The target was the tRNA-binding domain of the phenylalanine--tRNA ligase beta subunit from Helicobacter pylori.

Target sequence: CIAPKNVVVGKILEKAPHKNAEKLSVCQVDVGKEVLQIVCGAKNVAPNQFVPVALNGALIGSTTIAKTELRGVESHGMICSSIELGFPKINDGILELDESVGELVLGKELN

Starting minibinder sequence: LSPAERRRRVREQIQRENREAVKKNPAAKEFQEAFDRRLRGSGGNFSEFFQKLFLREFRKWLAQ

Computed backbone of the complex, before any changes:
Amino acid sequence: CIAPKNVVVGKILEKAPHKNAEKLSVCQVDVGKEVLQIVCGAKNVAPNQFVPVALNGALIGSTTIAKTELRGVESHGMICSSIELGFPKINDGILELDESVGELVLGKELN
Amino acid sequence: LSPAERRRRVREQIQRENREAVKKNPAAKEFQEAFDRRLRGSGGNFSEFFQKLFLREFRKWLAQ
């Protein structure tokens, strides 16, 4: 629909190279009530970014986000780009949030 | 201002900017249609936060 349910504000706390995949990063993402490990292939992820996070159970397009394993590393959710939020593609990479759109409250749904 | 009034003002701003952009660049119609589709399908659940996010991303697109 307009905004997928279970897409919340998160903050990237750490980013580390994926041990088995050169182009992937393993991110630790604070979503308020917990810190989630999320594997991401976007080049623009960095510590201290606020990002949209699709939690497990979120419906993105026709796909339900679920715990998965990518090249031996677990991933618990997805960091969203503009496409995942239903916008036309604007640039490559994840969508960064800032205070221009409103108060950034970890774990609060975008919609 | 009330939350509903703030949402209305943001929505009207987006609609105005969409109309003006389409006049200058037909490619902007994709954004106008995306916004209109979301608005029609929202059932009133199209938050001020998400509308402001749409506007910010639209303006970034226009500037590139």

All structures and effects on binding were predicted computationally, and none was measured.

## Mutant 1: N45->S/E57->Y

With N45->S/E57->Y, predicted affinity fell below that of the starting design, which remained the reference. In the binder's loop, serine preserved the hydrogen bonds to target N111. On helix 3, tyrosine lost the glutamate's contact with target F87 and hydrogen-bonded to the backbone of target E96, while binder R56 switched from that backbone to target S100. The effects of the two substitutions could not be separated.

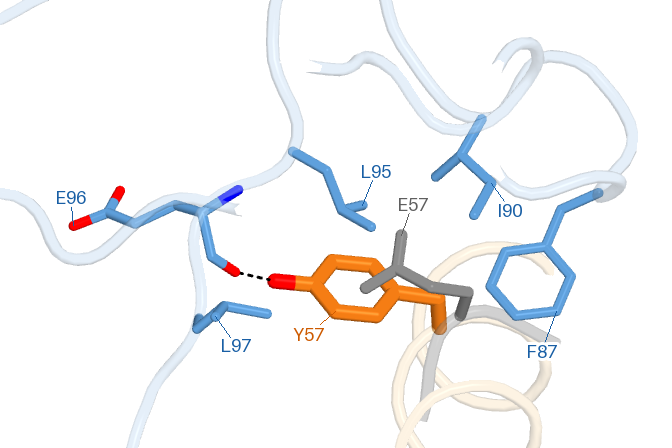
E57->Y, with the old side chain in gray, the new one in orange, and target F87, I90, L95 and E96 in blue. Throughout, dashed lines are the polar contacts of just the one model drawn; some don't hold up in repeat predictions, and the text doesn't count them.

## Mutant 2: F50->I

F50->I left predicted affinity essentially unchanged and was not retained. On helix 3, isoleucine still touched target F87 but exchanged L85 for L110 and N111, so the gains and losses may have balanced.

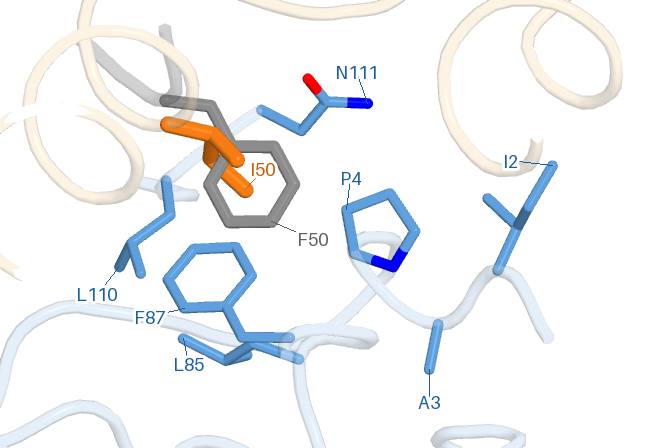
F50->I among target L85, F87, L110 and N111.

## Mutant 3: R38->L

Predicted affinity rose sharply with R38->L, and this mutant became the reference. The arginine on helix 2 had hydrogen-bonded to the target backbone at I2, L85 and G86. Leucine gave up these bonds and lay against target A3, G86 and F87, while binder F50 gained contact with target L110 and N111. A compact hydrophobic group probably suited this patch better because burying a charge carries a desolvation cost that hydrogen bonds do not always repay.

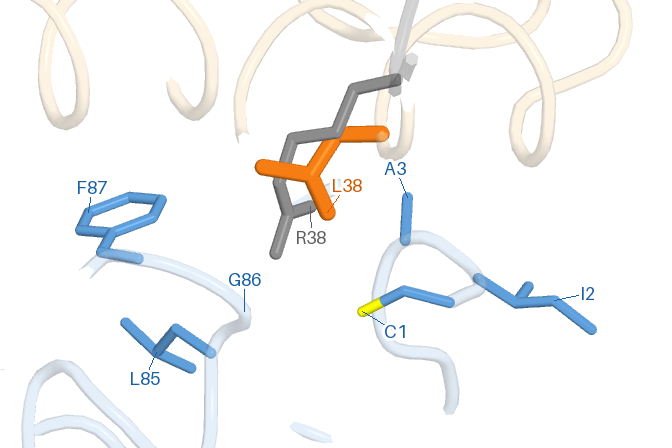
R38->L beside target I2, A3, L85, G86 and F87.

## Mutant 4: F49->M

The F49->M mutant was predicted to bind about as well as the reference, which was kept. Methionine on helix 3 maintained contact with target V101, G102 and L110 but not L104, suggesting that this nonpolar surface did not require an aromatic ring.

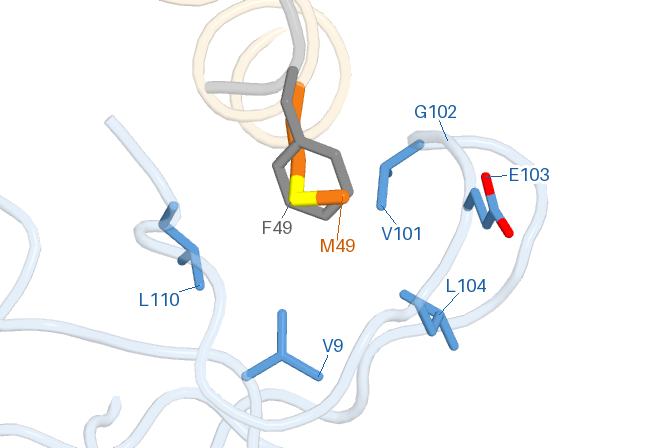
F49->M facing target V101, G102, L104 and L110.

## Mutant 5: F31->W/F49->M

F31->W/F49->M was expected to be a slightly stronger binder, and both substitutions were carried forward. M49 made the same contacts as in mutant 4, while tryptophan on helix 2 stayed against target P88 and lost I90. Because F49->M alone had been neutral, the small gain pointed to W31, at least alongside M49, although its contacts did not explain why.

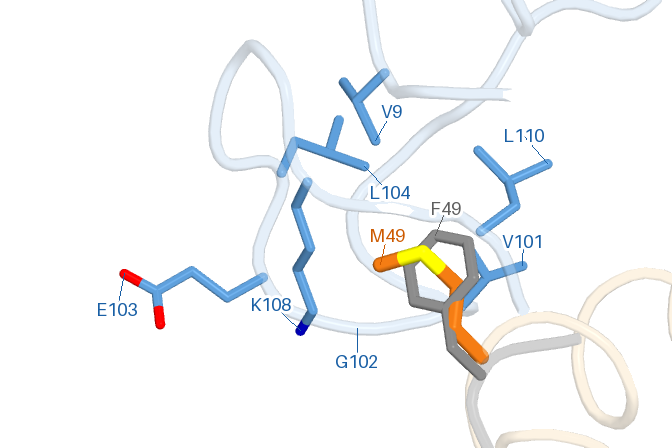
F49->M in the double mutant, with target V101, G102, L104 and L110.

## Mutant 6: W61->F

W61->F made no appreciable difference to predicted affinity and was set aside. The smaller ring on helix 3 only grazed target I90, on which tryptophan had rested. Binder W31 now reached I90, which may have compensated.

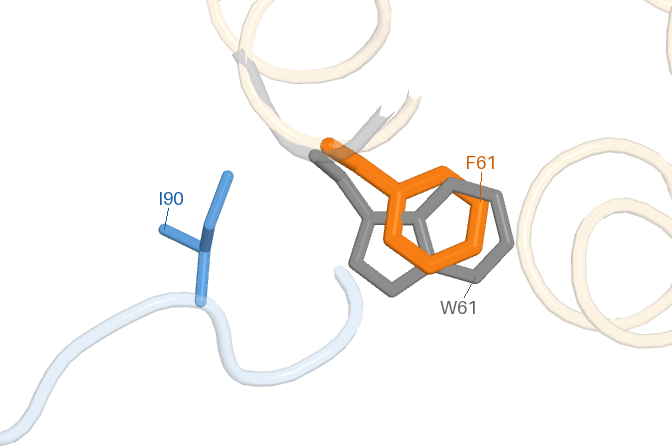
W61->F next to target I90.

## Mutant 7: G41->I

Predicted affinity held steady with G41->I, so the reference stood. Glycine on helix 2 had scarcely reached the target's N-terminal residues, whereas isoleucine settled against I2 and A3. Contact with a chain end, which is often mobile, may have been worth little.

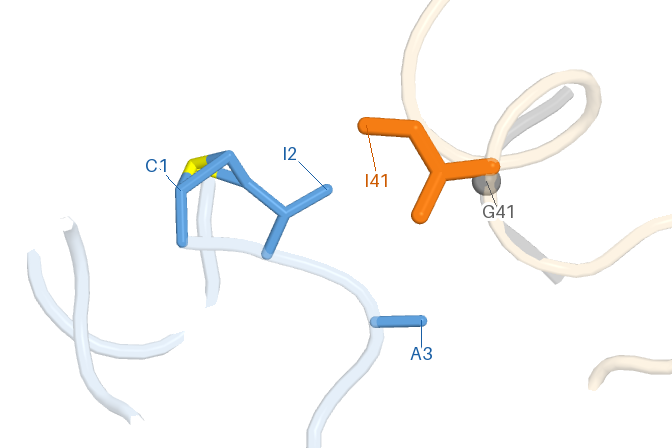
G41->I near target C1, I2 and A3.

## Mutant 8: G41->E

G41->E was predicted to bind neither better nor worse and was not adopted. Glutamate met target C1 and I2 and hydrogen-bonded to the I2 backbone, while binder F46 lost target A3. A polar contact here seemed no more useful than a hydrophobic one.

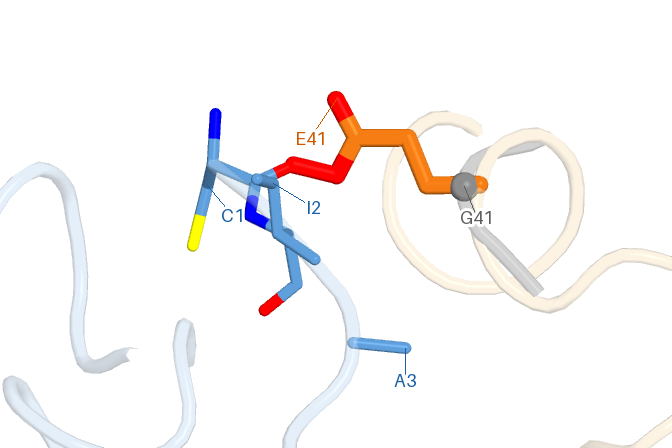
G41->E alongside target C1, I2 and A3.

## Mutant 9: G41->A/K60->F

The G41->A/K60->F mutant roughly matched the reference in predicted affinity and did not replace it. Alanine only brushed target C1, and phenylalanine on helix 3 rested on target I90, which lysine had hardly reached. Neighboring binder residues gained contact with target I2 and I90 but lost A3, P4 and G102, with no evident net benefit.

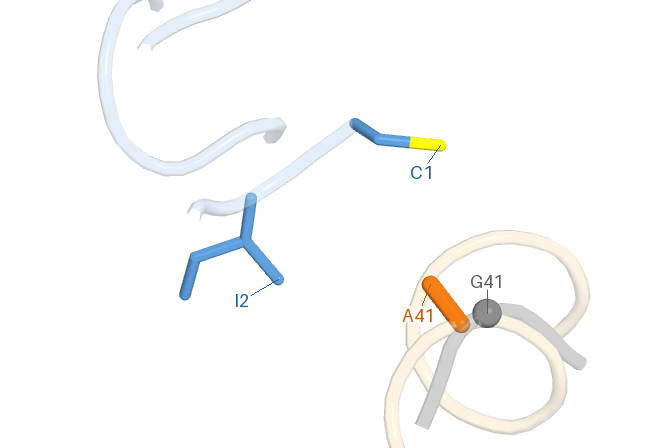
G41->A in the double mutant, with target C1 and I2.

## Mutant 10: L38->V

L38->V caused a large fall in predicted affinity, and leucine was retained. Valine still touched target G86 but no longer F87. Elsewhere, binder S47 lost its backbone hydrogen bond to target N111, and binder F50 lost target P4 and N111. Hydrophobicity alone therefore seemed insufficient at position 38, where the shorter, beta-branched side chain apparently lacked the necessary reach.

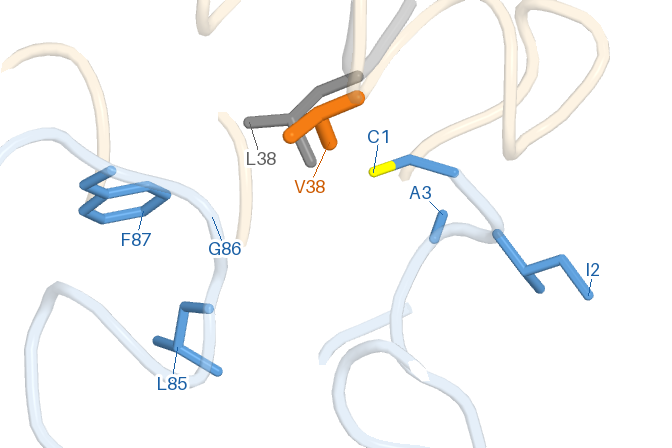
L38->V opposite target G86 and F87.

## Mutant 11: S42->T

With S42->T, predicted binding was about the same, and serine was kept. The added methyl group on helix 2 brought closer contact with target A3, but binder F46 lost its own contact with A3, so one may simply have replaced the other.

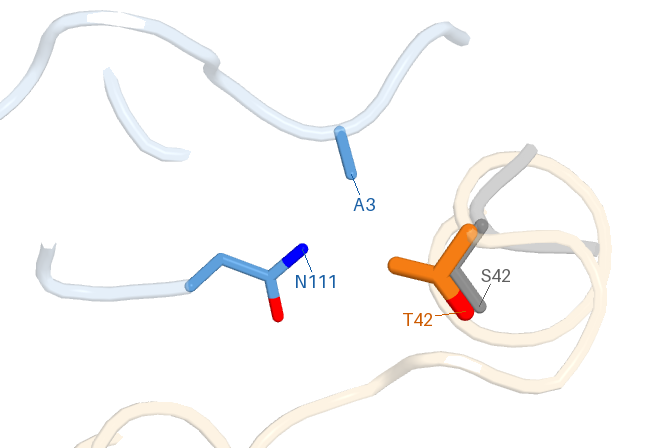
S42->T with target A3 and N111.

## Mutant 12: L38->Y

The L38->Y mutant was predicted to bind worse and was discarded. Tyrosine kept target G86 and F87, added I2, A3 and P4, and hydrogen-bonded to the L85 backbone. However, binder A34, F46 and F50 lost target P88, A3 and L85, respectively. The bulky ring probably made its contacts at the expense of the surrounding fit.

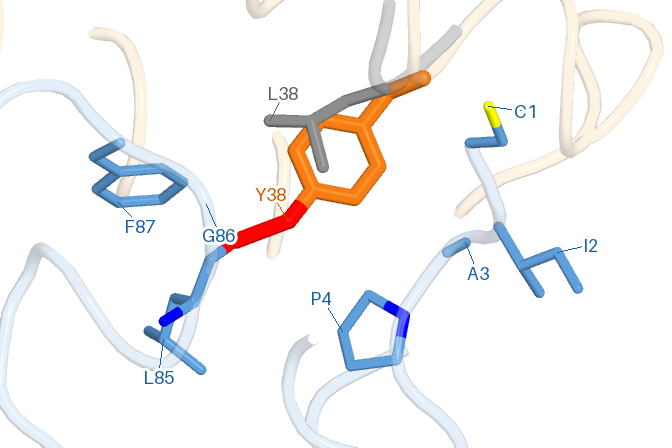
L38->Y among target I2, A3, P4, L85, G86 and F87.

## Mutant 13: F54->L

Predicted affinity fell slightly with F54->L, which was not carried forward. Both side chains reached target F87 from helix 3, but leucine may have matched its ring less well than another aromatic did. Binder F46 also lost contact with target A3.

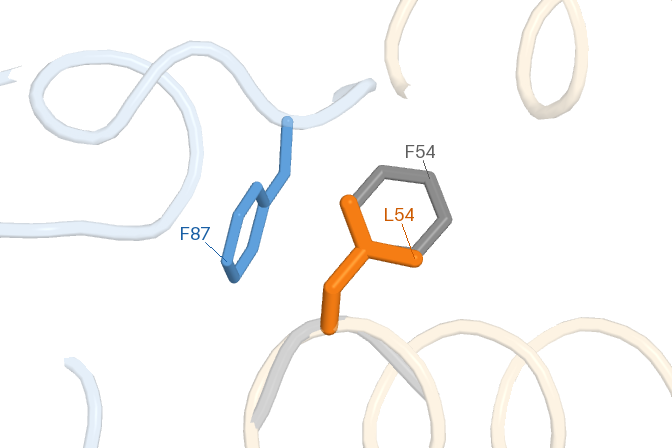
F54->L beside target F87.

## Mutant 14: F46->Y

F46->Y was expected to give a weaker binder, leaving the reference in place. This loop residue kept its contact with target A3 and added N111, while binder F50 lost target L85 and N111. Accommodating the hydroxyl may have disturbed nearby packing, and it brought no hydrogen bond to the target in return.

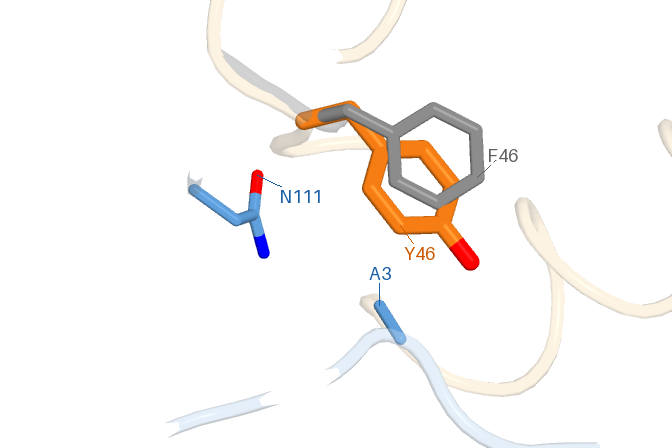
F46->Y near target A3 and N111.

## Mutant 15: G41->A

On its own, G41->A had a negligible effect on predicted affinity and was not kept. Alanine lay against target C1, I2 and A3, while binder F46 lost A3. As with isoleucine and glutamate, filling this space appeared to be tolerated without being useful.

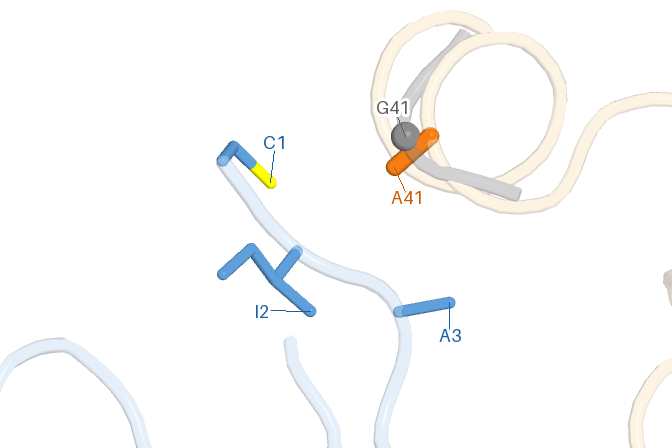
G41->A facing target C1, I2 and A3.

## Mutant 16: F50->L

The F50->L mutant was predicted to bind slightly better and became the reference. Leucine retained target P4 and N111 but lost L85, F87 and L110 in this model, and the backbone of binder N45 gained a hydrogen bond to target N111. The smaller side chain may have let the adjacent loop settle, although the same bond had also appeared in neutral mutants.

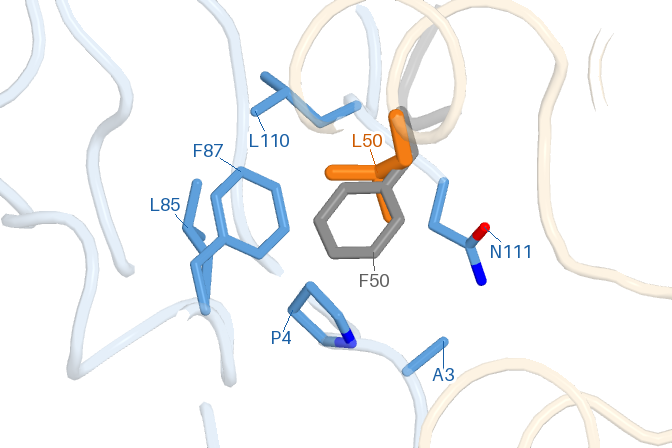
F50->L among target P4, L85, F87, L110 and N111.

## Mutant 17: F46->M

Predicted affinity rose with F46->M, which was incorporated into the reference. Neither side chain did more than graze target N111, so direct contacts did not explain the gain. Binder S42 acquired a hydrogen bond to N111 as binder N45 lost one, and binder M49 exchanged target G102 for V9. Flexible methionine may have acted indirectly, through the shape of the loop.

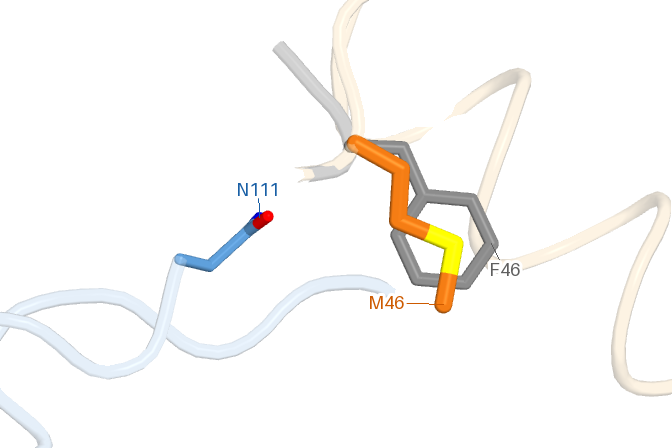
F46->M next to target N111.

## Mutant 18: A34->Y

A34->Y lowered predicted affinity and was not retained. Alanine on helix 2 had touched target P88, and tyrosine extended this contact to G86 and F87. The added contacts did not account for the decline, though a large ring may have crowded a site where the helix approached the target closely.

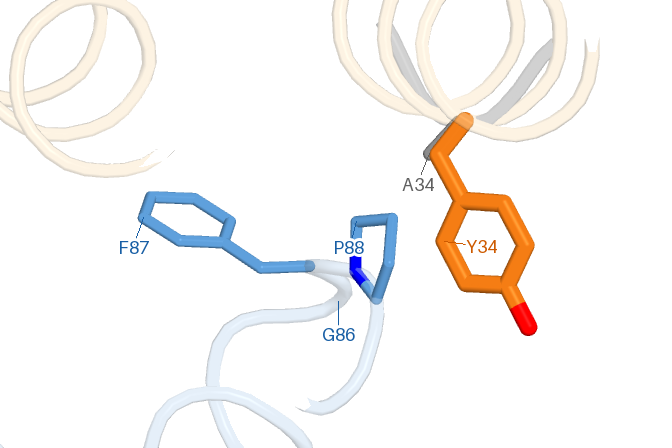
A34->Y opposite target G86, F87 and P88.

## The final design and the target's preferences

The best design was mutant 17, which carried F31->W/R38->L/F46->M/F49->M/F50->L. It was predicted to bind far better than the starting design, and its interface was modelled with confidence.

Final sequence: LSPAERRRRVREQIQRENREAVKKNPAAKEWQEAFDRLLRGSGGNMSEMLQKLFLREFRKWLAQ

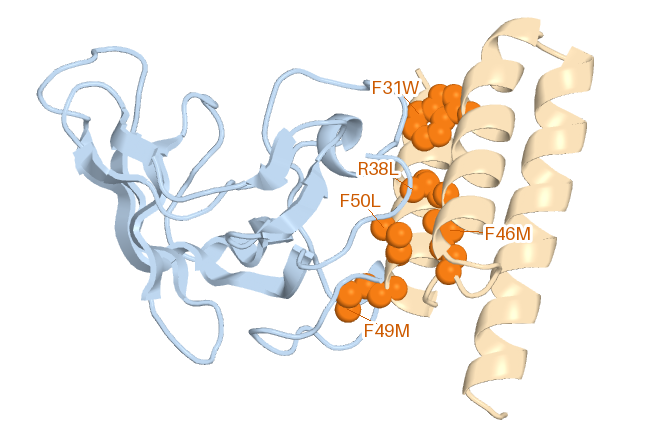
The final complex, with the target in pale blue, the binder in pale orange and the side chains that differ from the start as orange spheres.

The predictions favored a largely hydrophobic binder face around the target loop from G86 to I90. Binder position 38 was the most sensitive of those tested: leucine, reaching target F87, was preferred to charged arginine, shorter valine and bulkier tyrosine. Nearby, the models favored a small residue at binder position 34 against target P88 and, more modestly, tryptophan at 31 and phenylalanine over leucine at 54.

On helix 3, binder position 49 accepted methionine or phenylalanine against target V101 and L110, position 50 slightly favored leucine over phenylalanine, and position 61 accepted either aromatic tried. Binder L53 lay against target F87, L97 and V101, binder R56 formed a salt bridge with target D98, and binder S47 hydrogen-bonded to target L110 and N111, although none of these three was varied. In the binder's loop, methionine was preferred at 46.

Overall, the predictions favored side chains that fitted over those that merely touched more of the target. They gave no reward for enlarging binder position 41 and argued against tyrosine at 34, 38 or 46.